Mutating a nanobody against a GAK system XXXCH domain protein

The starting design was a 112-residue nanobody modelled against a helical surface of a GAK system XXXCH domain-containing protein from Oceanidesulfovibrio. All structures and changes in binding described here came from computation, not from experiment.

Target sequence, possibly a single domain of the protein: MNFKQIKVLMDECFSGIEEKAKAGEMPALDDVNEFIRLVKRMSMFTRDEWADDFEDFNYMANQLHHAVNKGELGNAIQIVESLNEAQTYCHQSHRY

Starting design: EVQLVESGGGLVQAGGSLRLSCVASGIDVRLYKLAWYRQPPGNERDWVATIFLRRIEYADSVKGRFTVSRDNAKNTLYLQMNSLEPEDTATYYCWDNFRKIWGQGTLVTVSS

Co-folded model of the target and the binder:
Amino acid sequence: MNFKQIKVLMDECFSGIEEKAKAGEMPALDDVNEFIRLVKRMSMFTRDEWADDFEDFNYMANQLHHAVNKGELGNAIQIVESLNEAQTYCHQSHRY
Amino acid sequence: EVQLVESGGGLVQAGGSLRLSCVASGIDVRLYKLAWYRQPPGNERDWVATIFLRRIEYADSVKGRFTVSRDNAKNTLYLQMNSLEPEDTATYYCWDNFRKIWGQGTLVTVSS
Repeated sequence: MNFKQIKVLMDECFSGIEEKAKAGEMPALDDVNEFIRLVKRMSMFTRDEWADDFEDFNYMANQLHHAVNKGELGNAIQIVESLNEAQTYCHQSHRY
Repeated sequence: EVQLVESGGGLVQAGGSLRLSCVASGIDVRLYKLAWYRQPPGNERDWVATIFLRRIEYADSVKGRFTVSRDNAKNTLYLQMNSLEPEDTATYYCWDNFRKIWGQGTLVTVSS
């Protein structure tokens, strides 16, 4: 599986998480687990210059998992919004 | 409940330096977009700087003199202000862009 294929799967997975969050609903834990797995796989293709950005992104994904696992709905929604903005910064810098 | 508490303000002579702190509770400063604003006496609040992840942006008026940093372990945002001028006199506020929450502010007075 290459970078483009992982990116498509990650975007589809995140879209499901975002849909729940925008509706004021808890994201499914299975979706968050899959998202974290895909983020880790995507980070294996990044160059050293982007390592810090992916480390921050991975940190945010793990904090989302923590919030969902503890039932912290408000915090989960806000972390999804932060991930959405982080993706925008990464997109602009990375130009994928 | 989310709170932002600024400290470190005071009276300083022109050319001097001062370090402000914004201690956050109820949020993780690493996860959210935070900013410094300032309100000069009798004026509106002006944007000073914004931090999100590793990206920091500054207003043109403070570039090269002010530095934002973050201590994730202390959940604290800092504003290092160097080469202060009387025009920097203001109440300085920490801002959570996401929750639209202001701190109570800390007064900085720069004398001639």

Residues are numbered sequentially along each chain, without an antibody numbering scheme. In the binder's CDR1 loop, Leu31 lay against target Tyr59, Met60, Gln63 and Ile79 and made a backbone hydrogen bond to Ser82. Binder Asp28 and Arg30 also met target Tyr59, while binder Tyr32 reached Asn75 and Gln78, and Lys33 formed a salt bridge with Glu85.

In CDR2, Phe52 rested on target Ser82, Glu85, Ala86 and Tyr89, with binder Leu53 beside it. Binder Arg54 and Arg55 faced an acidic patch of target Asp52, Asp53, Glu55 and Asp56. From CDR3, Phe98 touched target Glu81 and Arg99 met target Gln78. Each round mutated the best design so far, called the template.

1. Carrying Phe52→Tyr + Arg55→Ile, the binder formed a weaker predicted interaction with the target than the template did. The mutant could not be placed reliably, so its contacts were unknown. Isoleucine could not reproduce the arginine's salt bridge to target Asp53 or its hydrogen bond to Ser93, and tyrosine added a hydroxyl to a ring already lying against the target. Either could have been costly, and neither was kept.

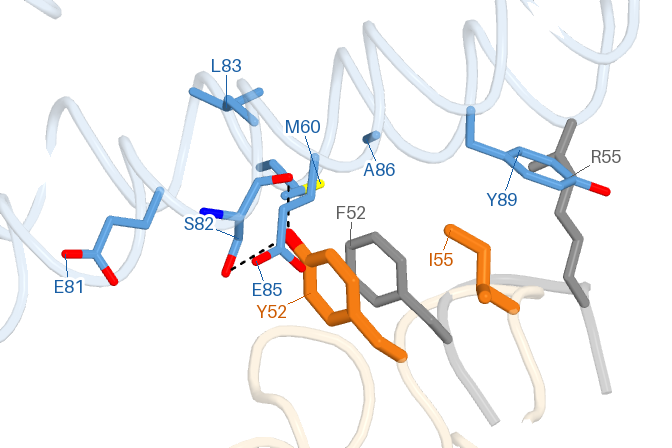
Phe52→Tyr + Arg55→Ile, with old side chains in gray, new ones in orange, and target residues including Ser82, Glu85 and Tyr89 in blue. Here and below, any dashes link polar atoms that lie close in one sampled model; the text counts only contacts that most of the models share.

2. Asn97→His + Phe98→Tyr left predicted complex formation about the same. Binder position 97 made no lasting target contact in either form. The ring at 98 exchanged its contact with target Glu81 for one with Ser82 and a hydrogen bond to Glu85. Elsewhere, binder Tyr32 reached target Ile79, but binder Arg54 lost its salt bridge to Asp52. Gains and losses may have cancelled, and the template stayed.

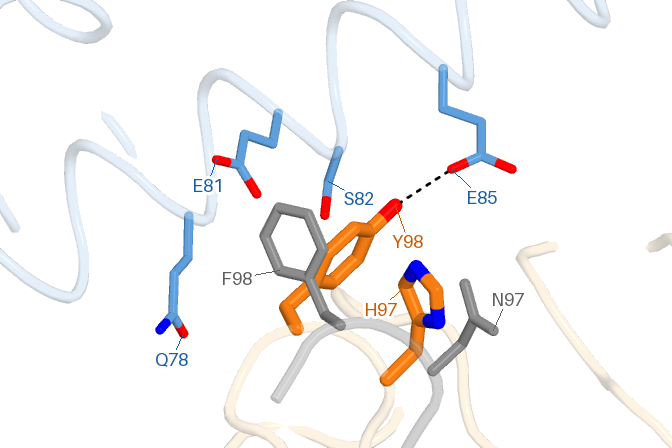
Asn97→His + Phe98→Tyr, shown with target Gln78, Glu81, Ser82 and Glu85.

3. The binder with Tyr32→Phe + Arg54→Pro was a weaker predicted hit than the template and was set aside. No dependable model of the complex emerged. Arg54 had formed salt bridges with target Asp52, Glu55 and Asp56, whereas proline has no charge and restricts the backbone. That was a plausible cause, although phenylalanine also lacked the hydroxyl of Tyr32, which had hydrogen-bonded to target Asn75.

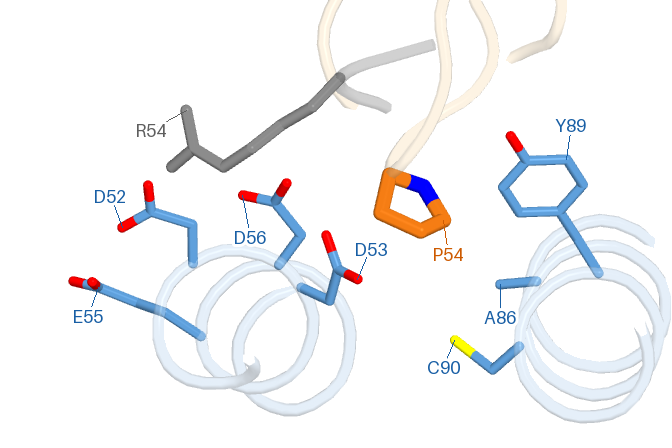
Arg54→Pro, shown with target residues including Asp52, Asp53, Glu55 and Asp56.

4. Had Asp28→Ile + Arg99→Thr been adopted, the target would have been held more weakly, according to the prediction. Asp28 had hydrogen-bonded to target Tyr59, and Arg99 to target Gln78. Isoleucine's side chain cannot make such a bond, and threonine may have been too short, but the mutant's placement was too uncertain to check. The starting design remained the template.

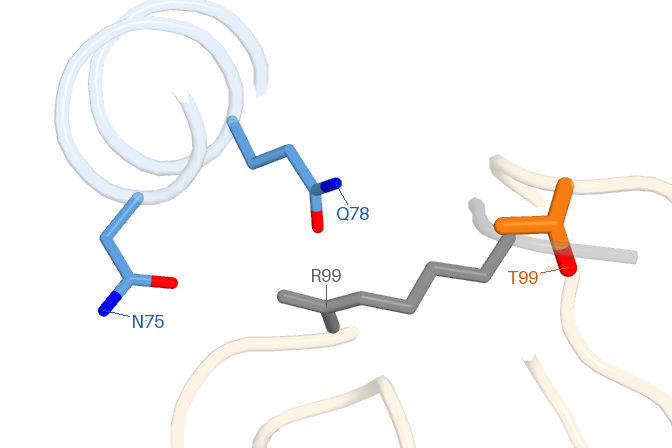
Arg99→Thr, shown with target Asn75 and Gln78.

5. Consider Tyr32→Phe + Arg55→Tyr, which helped predicted binding. Phe32 gave up the hydrogen bond to target Asn75 and lay across Gln78, Ile79 and Ser82. Tyr55 replaced the salt bridge to target Asp53 with a hydrogen bond and leaned on Tyr89 and Ser93. Broader ring packing may have outweighed the lost polar interactions, though neither mutation could be credited alone. The result also pointed to proline as the likelier problem in round 3. Both mutations entered the template.

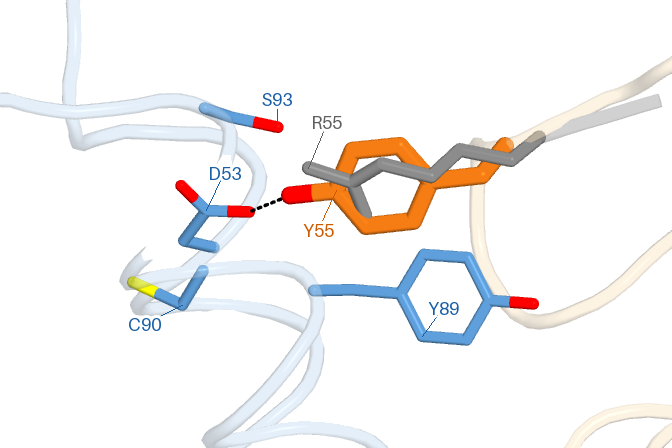
Arg55→Tyr, shown with target Asp53, Tyr89, Cys90 and Ser93.

6. As for Leu31→Phe + Arg99→Lys, this binder was predicted to bind more loosely and was not kept. Phe31 retained most of leucine's contacts but lost target Ile79, and neighbouring binder Phe32 lost Ser82. Lys99 touched target Gln78 without the arginine's hydrogen bond. A flat ring at 31 may have fitted this largely nonpolar site less well than a branched chain.

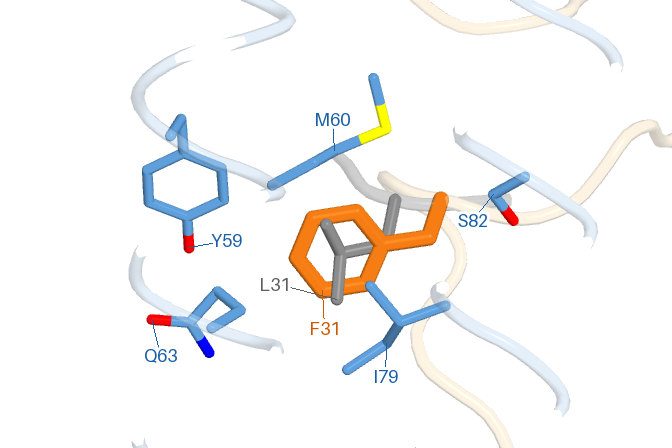
Leu31→Phe, shown with target Tyr59, Met60, Gln63, Ile79 and Ser82.

7. Carrying Arg30→Lys + Phe52→Tyr, the binder formed a far weaker predicted interaction than the template. Lys30 stayed on target Tyr59 but lacked the salt bridge to Glu55 that Arg30 made in this template. Tyr52 hydrogen-bonded to target Ser82, including its backbone, where phenylalanine had packed. A hydroxyl needs room and must shed water to enter an interface, so its new bonds may not have repaid the cost. The pair was dropped.

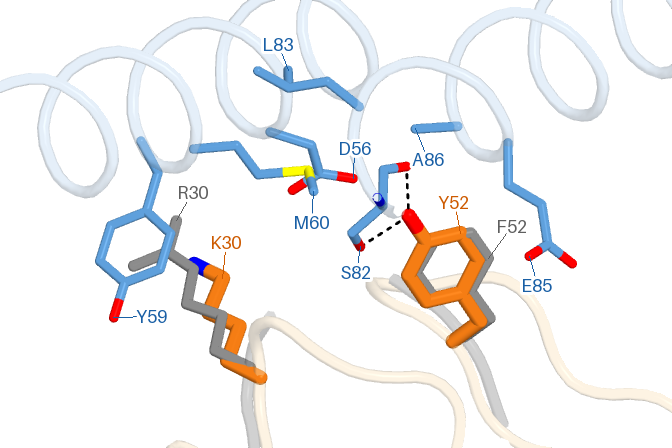
Arg30→Lys + Phe52→Tyr, shown with target residues including Tyr59, Ser82, Glu85 and Ala86.

8. Arg30→Thr + Leu31→Pro was predicted to disfavor complex formation. Thr30 touched target Tyr59 but could not form the salt bridge to Glu55. Pro31 kept target Met60 and the backbone hydrogen bond to Ser82 while losing Tyr59, Gln63 and Ile79. A new contact between binder Ile27 and target Asn75 apparently did not compensate, and the template was unchanged.

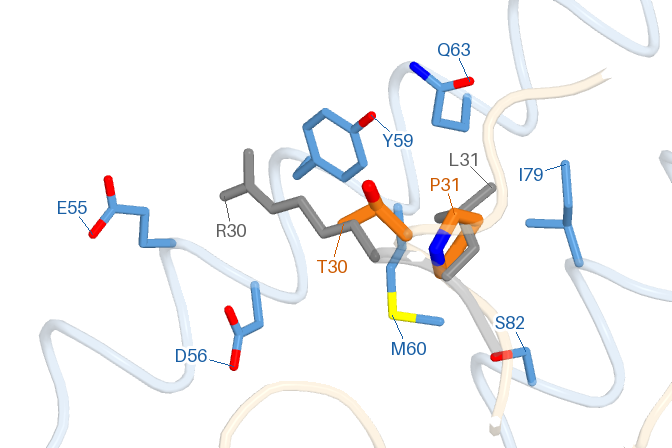
Arg30→Thr + Leu31→Pro, shown with target residues including Glu55, Tyr59, Met60 and Ile79.

9. The binder with Arg54→Ser + Tyr55→Lys was a weaker computed hit than the template. Ser54 hydrogen-bonded to target Asp53 in place of the arginine's contact with Asp52. Lys55 kept only target Tyr89, and binder Phe98 shifted from target Glu81 to Glu85. The lysine formed no salt bridge, a reminder that placing a positive charge near acidic residues does not ensure pairing. Neither mutation was retained.

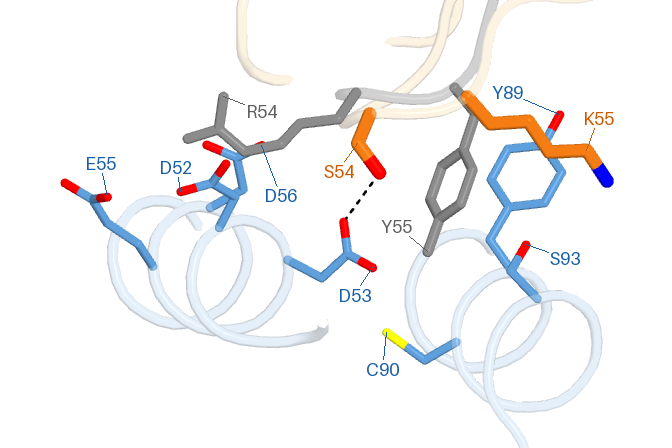
Arg54→Ser + Tyr55→Lys, shown with target residues including Asp52, Asp53, Tyr89 and Ser93.

10. With Leu53→Ile + Phe98→Ala, the target was expected to be held more tightly. Leu53 had touched target Asp56, Met60 and Ala86, whereas Ile53 touched only Ala86 in this model. Ala98 lost the ring's contact with target Glu81 and merely grazed Gln78. Both positions thus made less contact, which left the improvement unexplained. The pair was carried forward as the new template.

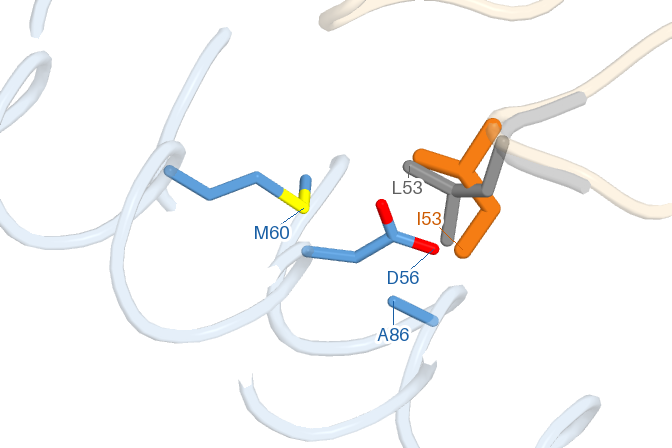
Leu53→Ile, shown with target Asp56, Met60 and Ala86.

11. Consider Asp28→Trp + Phe32→Leu, which hurt predicted binding severely. Trp28 lost the hydrogen bond and packing with target Tyr59 and touched Gln63 instead. Leu32 made no stable contact where phenylalanine had covered target Gln78, Ile79 and Ser82, suggesting that this surface suited a ring's reach. Binder Ile27 gained contact with target Gln78 and binder Arg30 a salt bridge to Asp56, but the pair was discarded.

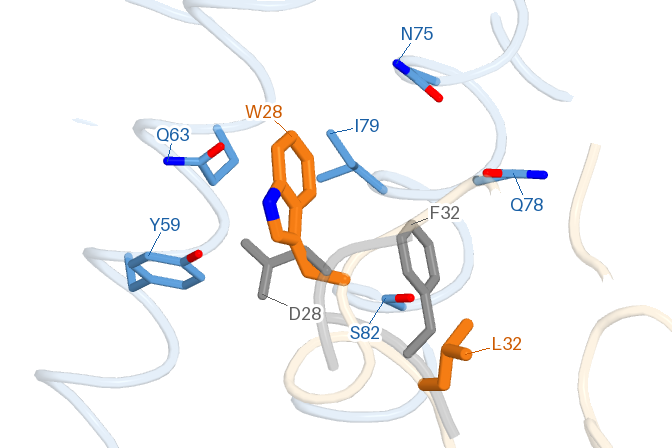
Asp28→Trp + Phe32→Leu, shown with target residues including Tyr59, Gln63, Gln78 and Ile79.

12. As for Leu34→Phe + Asn97→Asp, this binder was predicted to bind more tightly and became the template. Neither position touched the target consistently, before or after, so the contacts offered no explanation. An indirect effect on how the binder's loops were supported was possible, but it could not be assigned to either mutation.

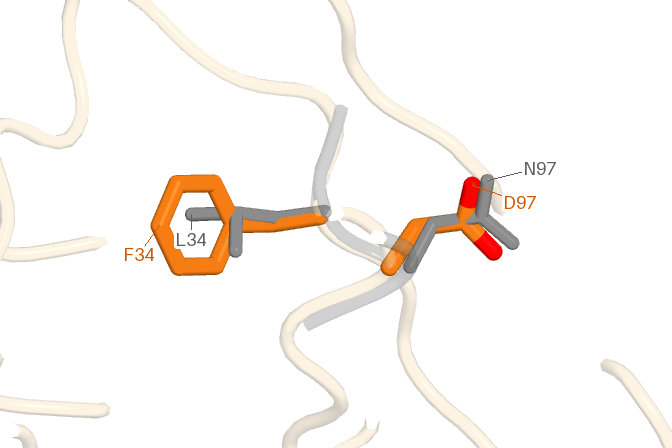
Leu34→Phe + Asn97→Asp, with no target residue near enough to be drawn.

13. Carrying Arg30→Asn + Tyr55→Ile, the binder formed a weaker modelled interaction than the template. Asn30 still rested on target Tyr59, and Ile55 on target Tyr89, but the hydrogen bond from position 55 to target Asp53 was gone. That loss may have mattered, as may the removal of a positive charge near the acidic patch. The template stood.

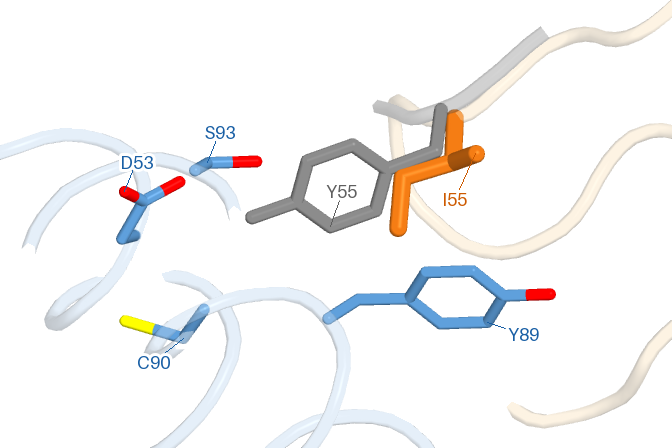
Tyr55→Ile, shown with target Asp53, Tyr89, Cys90 and Ser93.

14. Ala98→Tyr + Arg99→Asn was computed to disfavor complex formation and was not adopted. Tyr98 lay against target Gln78 and Glu81 and hydrogen-bonded to the latter. However, the shorter Asn99 only brushed target Gln78, where arginine had packed, and binder Phe32 lost target Ile79. The added bulk at 98 may have gained its contacts at the expense of more useful ones nearby.

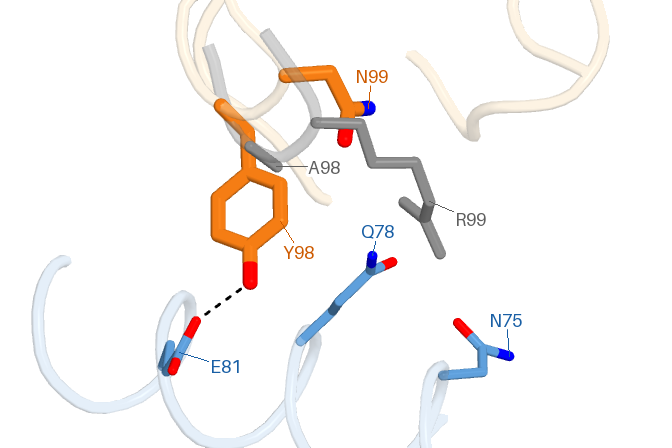
Ala98→Tyr + Arg99→Asn, shown with target Asn75, Gln78 and Glu81.

15. The binder with Leu31→Phe + Tyr55→Met was a far weaker predicted hit than the template. It yielded no trustworthy binding geometry, so only the old contacts gave clues. Phenylalanine may again have disturbed leucine's fit among target Tyr59, Met60, Gln63 and Ile79, while methionine had no hydroxyl to offer target Asp53. Both mutations were left behind.

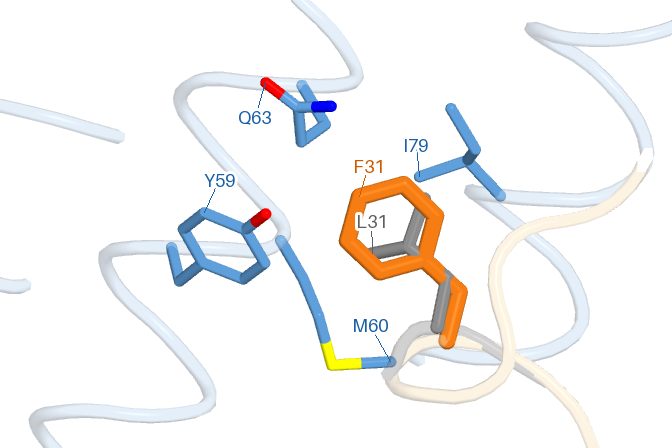
Leu31→Phe, shown with target Tyr59, Met60, Gln63 and Ile79.

16. With Asp28→Glu + Arg54→Leu, the target was expected to be held more weakly. Glu28 kept the hydrogen bond to target Tyr59 but no longer packed against it. Leu54 touched target Asp52 and Asp53, where arginine had formed salt bridges with both and with Asp56, so lost charge pairing was a plausible cause. Binder Leu31 also lost target Ile79. Although binder Arg30 gained a salt bridge to Asp56 and Tyr55 reached target Ser93, the template stayed.

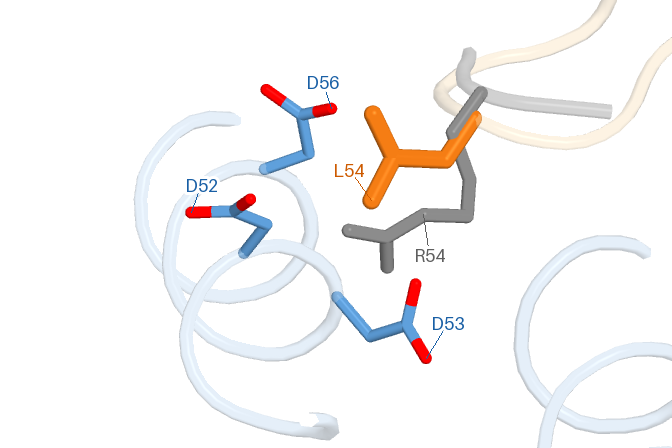
Arg54→Leu, shown with target Asp52, Asp53 and Asp56.

17. Consider Phe32→Tyr + Lys33→Asn, which hurt predicted binding. Tyr32 covered target Gln78, Ile79 and Ser82 just as phenylalanine had. The visible difference lay at binder position 33, where a salt bridge to target Glu85 became a hydrogen bond from a neutral side chain. This suggested that the charge mattered, although a cost from the restored hydroxyl could not be excluded. The pair was not kept.

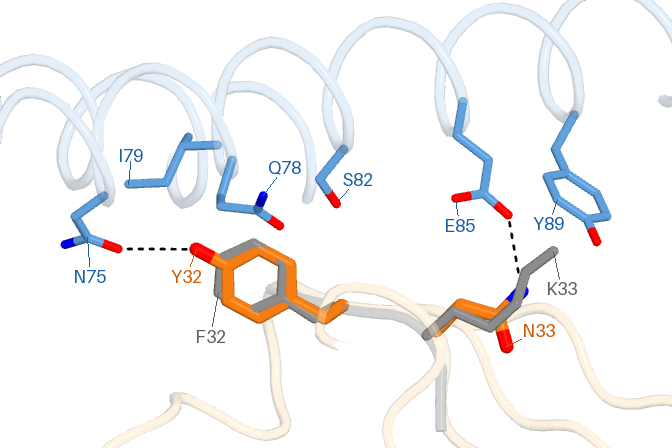
Phe32→Tyr + Lys33→Asn, shown with target residues including Gln78, Ile79, Ser82 and Glu85.

18. As for Leu31→Gln + Lys33→Met, this binder was predicted to bind far more loosely and was dropped. Gln31 lost target Met60 while keeping leucine's other contacts. Met33 rested on target Tyr89 instead of pairing with Glu85. Side-chain sizes changed little, so chemistry was the likelier problem: a polar amide entered a largely nonpolar site, and a target carboxylate lost its positive partner.

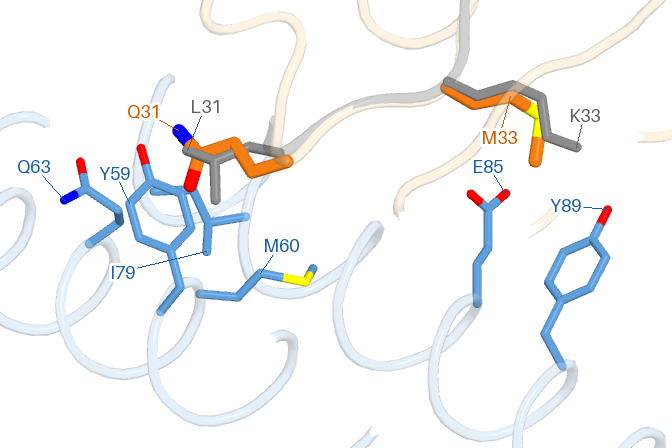
Leu31→Gln + Lys33→Met, shown with target residues including Met60, Ile79, Glu85 and Tyr89.

19. Carrying Phe52→His + Ala98→Ser, the binder formed a far weaker predicted interaction than the template. His52 kept the phenylalanine's partners and added a hydrogen bond to target Ser82, while Ser98, like alanine, scarcely reached target Gln78. Binder Arg30 even gained a salt bridge to target Asp56, and Ile53 a contact with target Met60. The contacts did not explain the loss, but a more polar ring at 52 may have been costly to bury, as with tyrosine earlier. The template was retained.

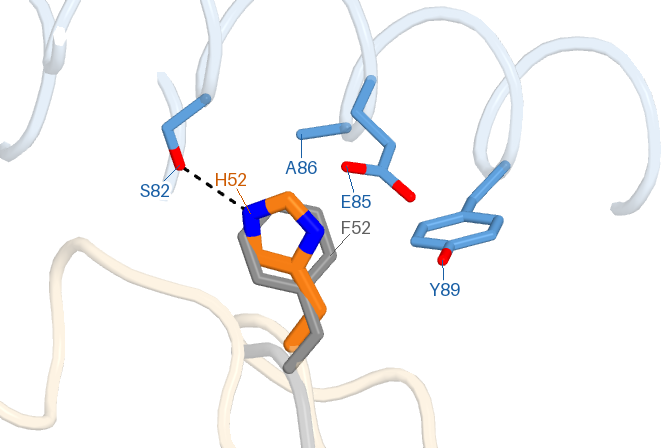
Phe52→His, shown with target Ser82, Glu85, Ala86 and Tyr89.

The best design overall came from round 12 and carried Tyr32→Phe + Leu34→Phe + Leu53→Ile + Arg55→Tyr + Asn97→Asp + Phe98→Ala. Its predicted binding was far better than that of the starting design, and its interface was modelled with moderate confidence.

Final design: EVQLVESGGGLVQAGGSLRLSCVASGIDVRLFKFAWYRQPPGNERDWVATIFIRYIEYADSVKGRFTVSRDNAKNTLYLQMNSLEPEDTATYYCWDDARKIWGQGTLVTVSS

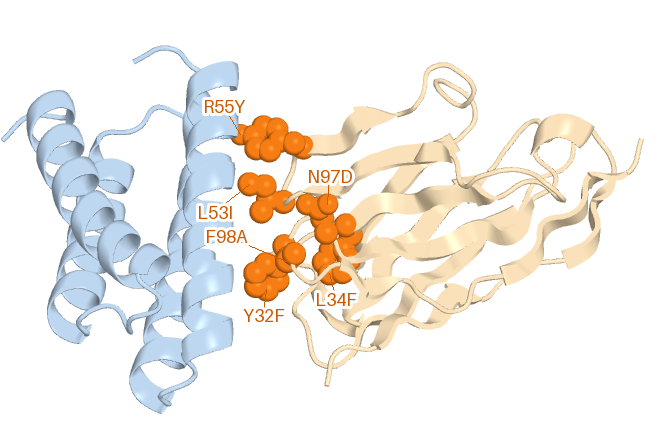
The whole final complex, with the target in pale blue, the binder in pale orange and the side chains that differ from the start as orange spheres.

Because mutations always came in pairs, the preferences of single positions remained inferences. At the centre of the interface, the predictions favored nonpolar binder side chains: Leu31 against target Tyr59, Met60 and Ile79, Phe32 across target Gln78, Ile79 and Ser82, and Phe52 against target Ser82, Glu85, Ala86 and Tyr89. Around these, they favored positive charges that reached the target's carboxylates, with binder Lys33 at Glu85 and binder Arg54 at the acidic patch. At binder position 55 they preferred tyrosine, which both hydrogen-bonded to target Asp53 and lay against Tyr89.

The favored binder also kept Asp28 and Arg30 at target Tyr59 and Arg99 at target Gln78. It combined Ile53 with a small Ala98, and Phe34 with Asp97, for reasons the contacts did not reveal. The predictions argued against a ring or a polar amide at binder position 31, leucine at 32, a polar ring at 52, loss of charge at 33 or 54, and replacing the tyrosine at 55. They favored matching the chemistry of each patch over simply adding contacts or hydrogen bonds.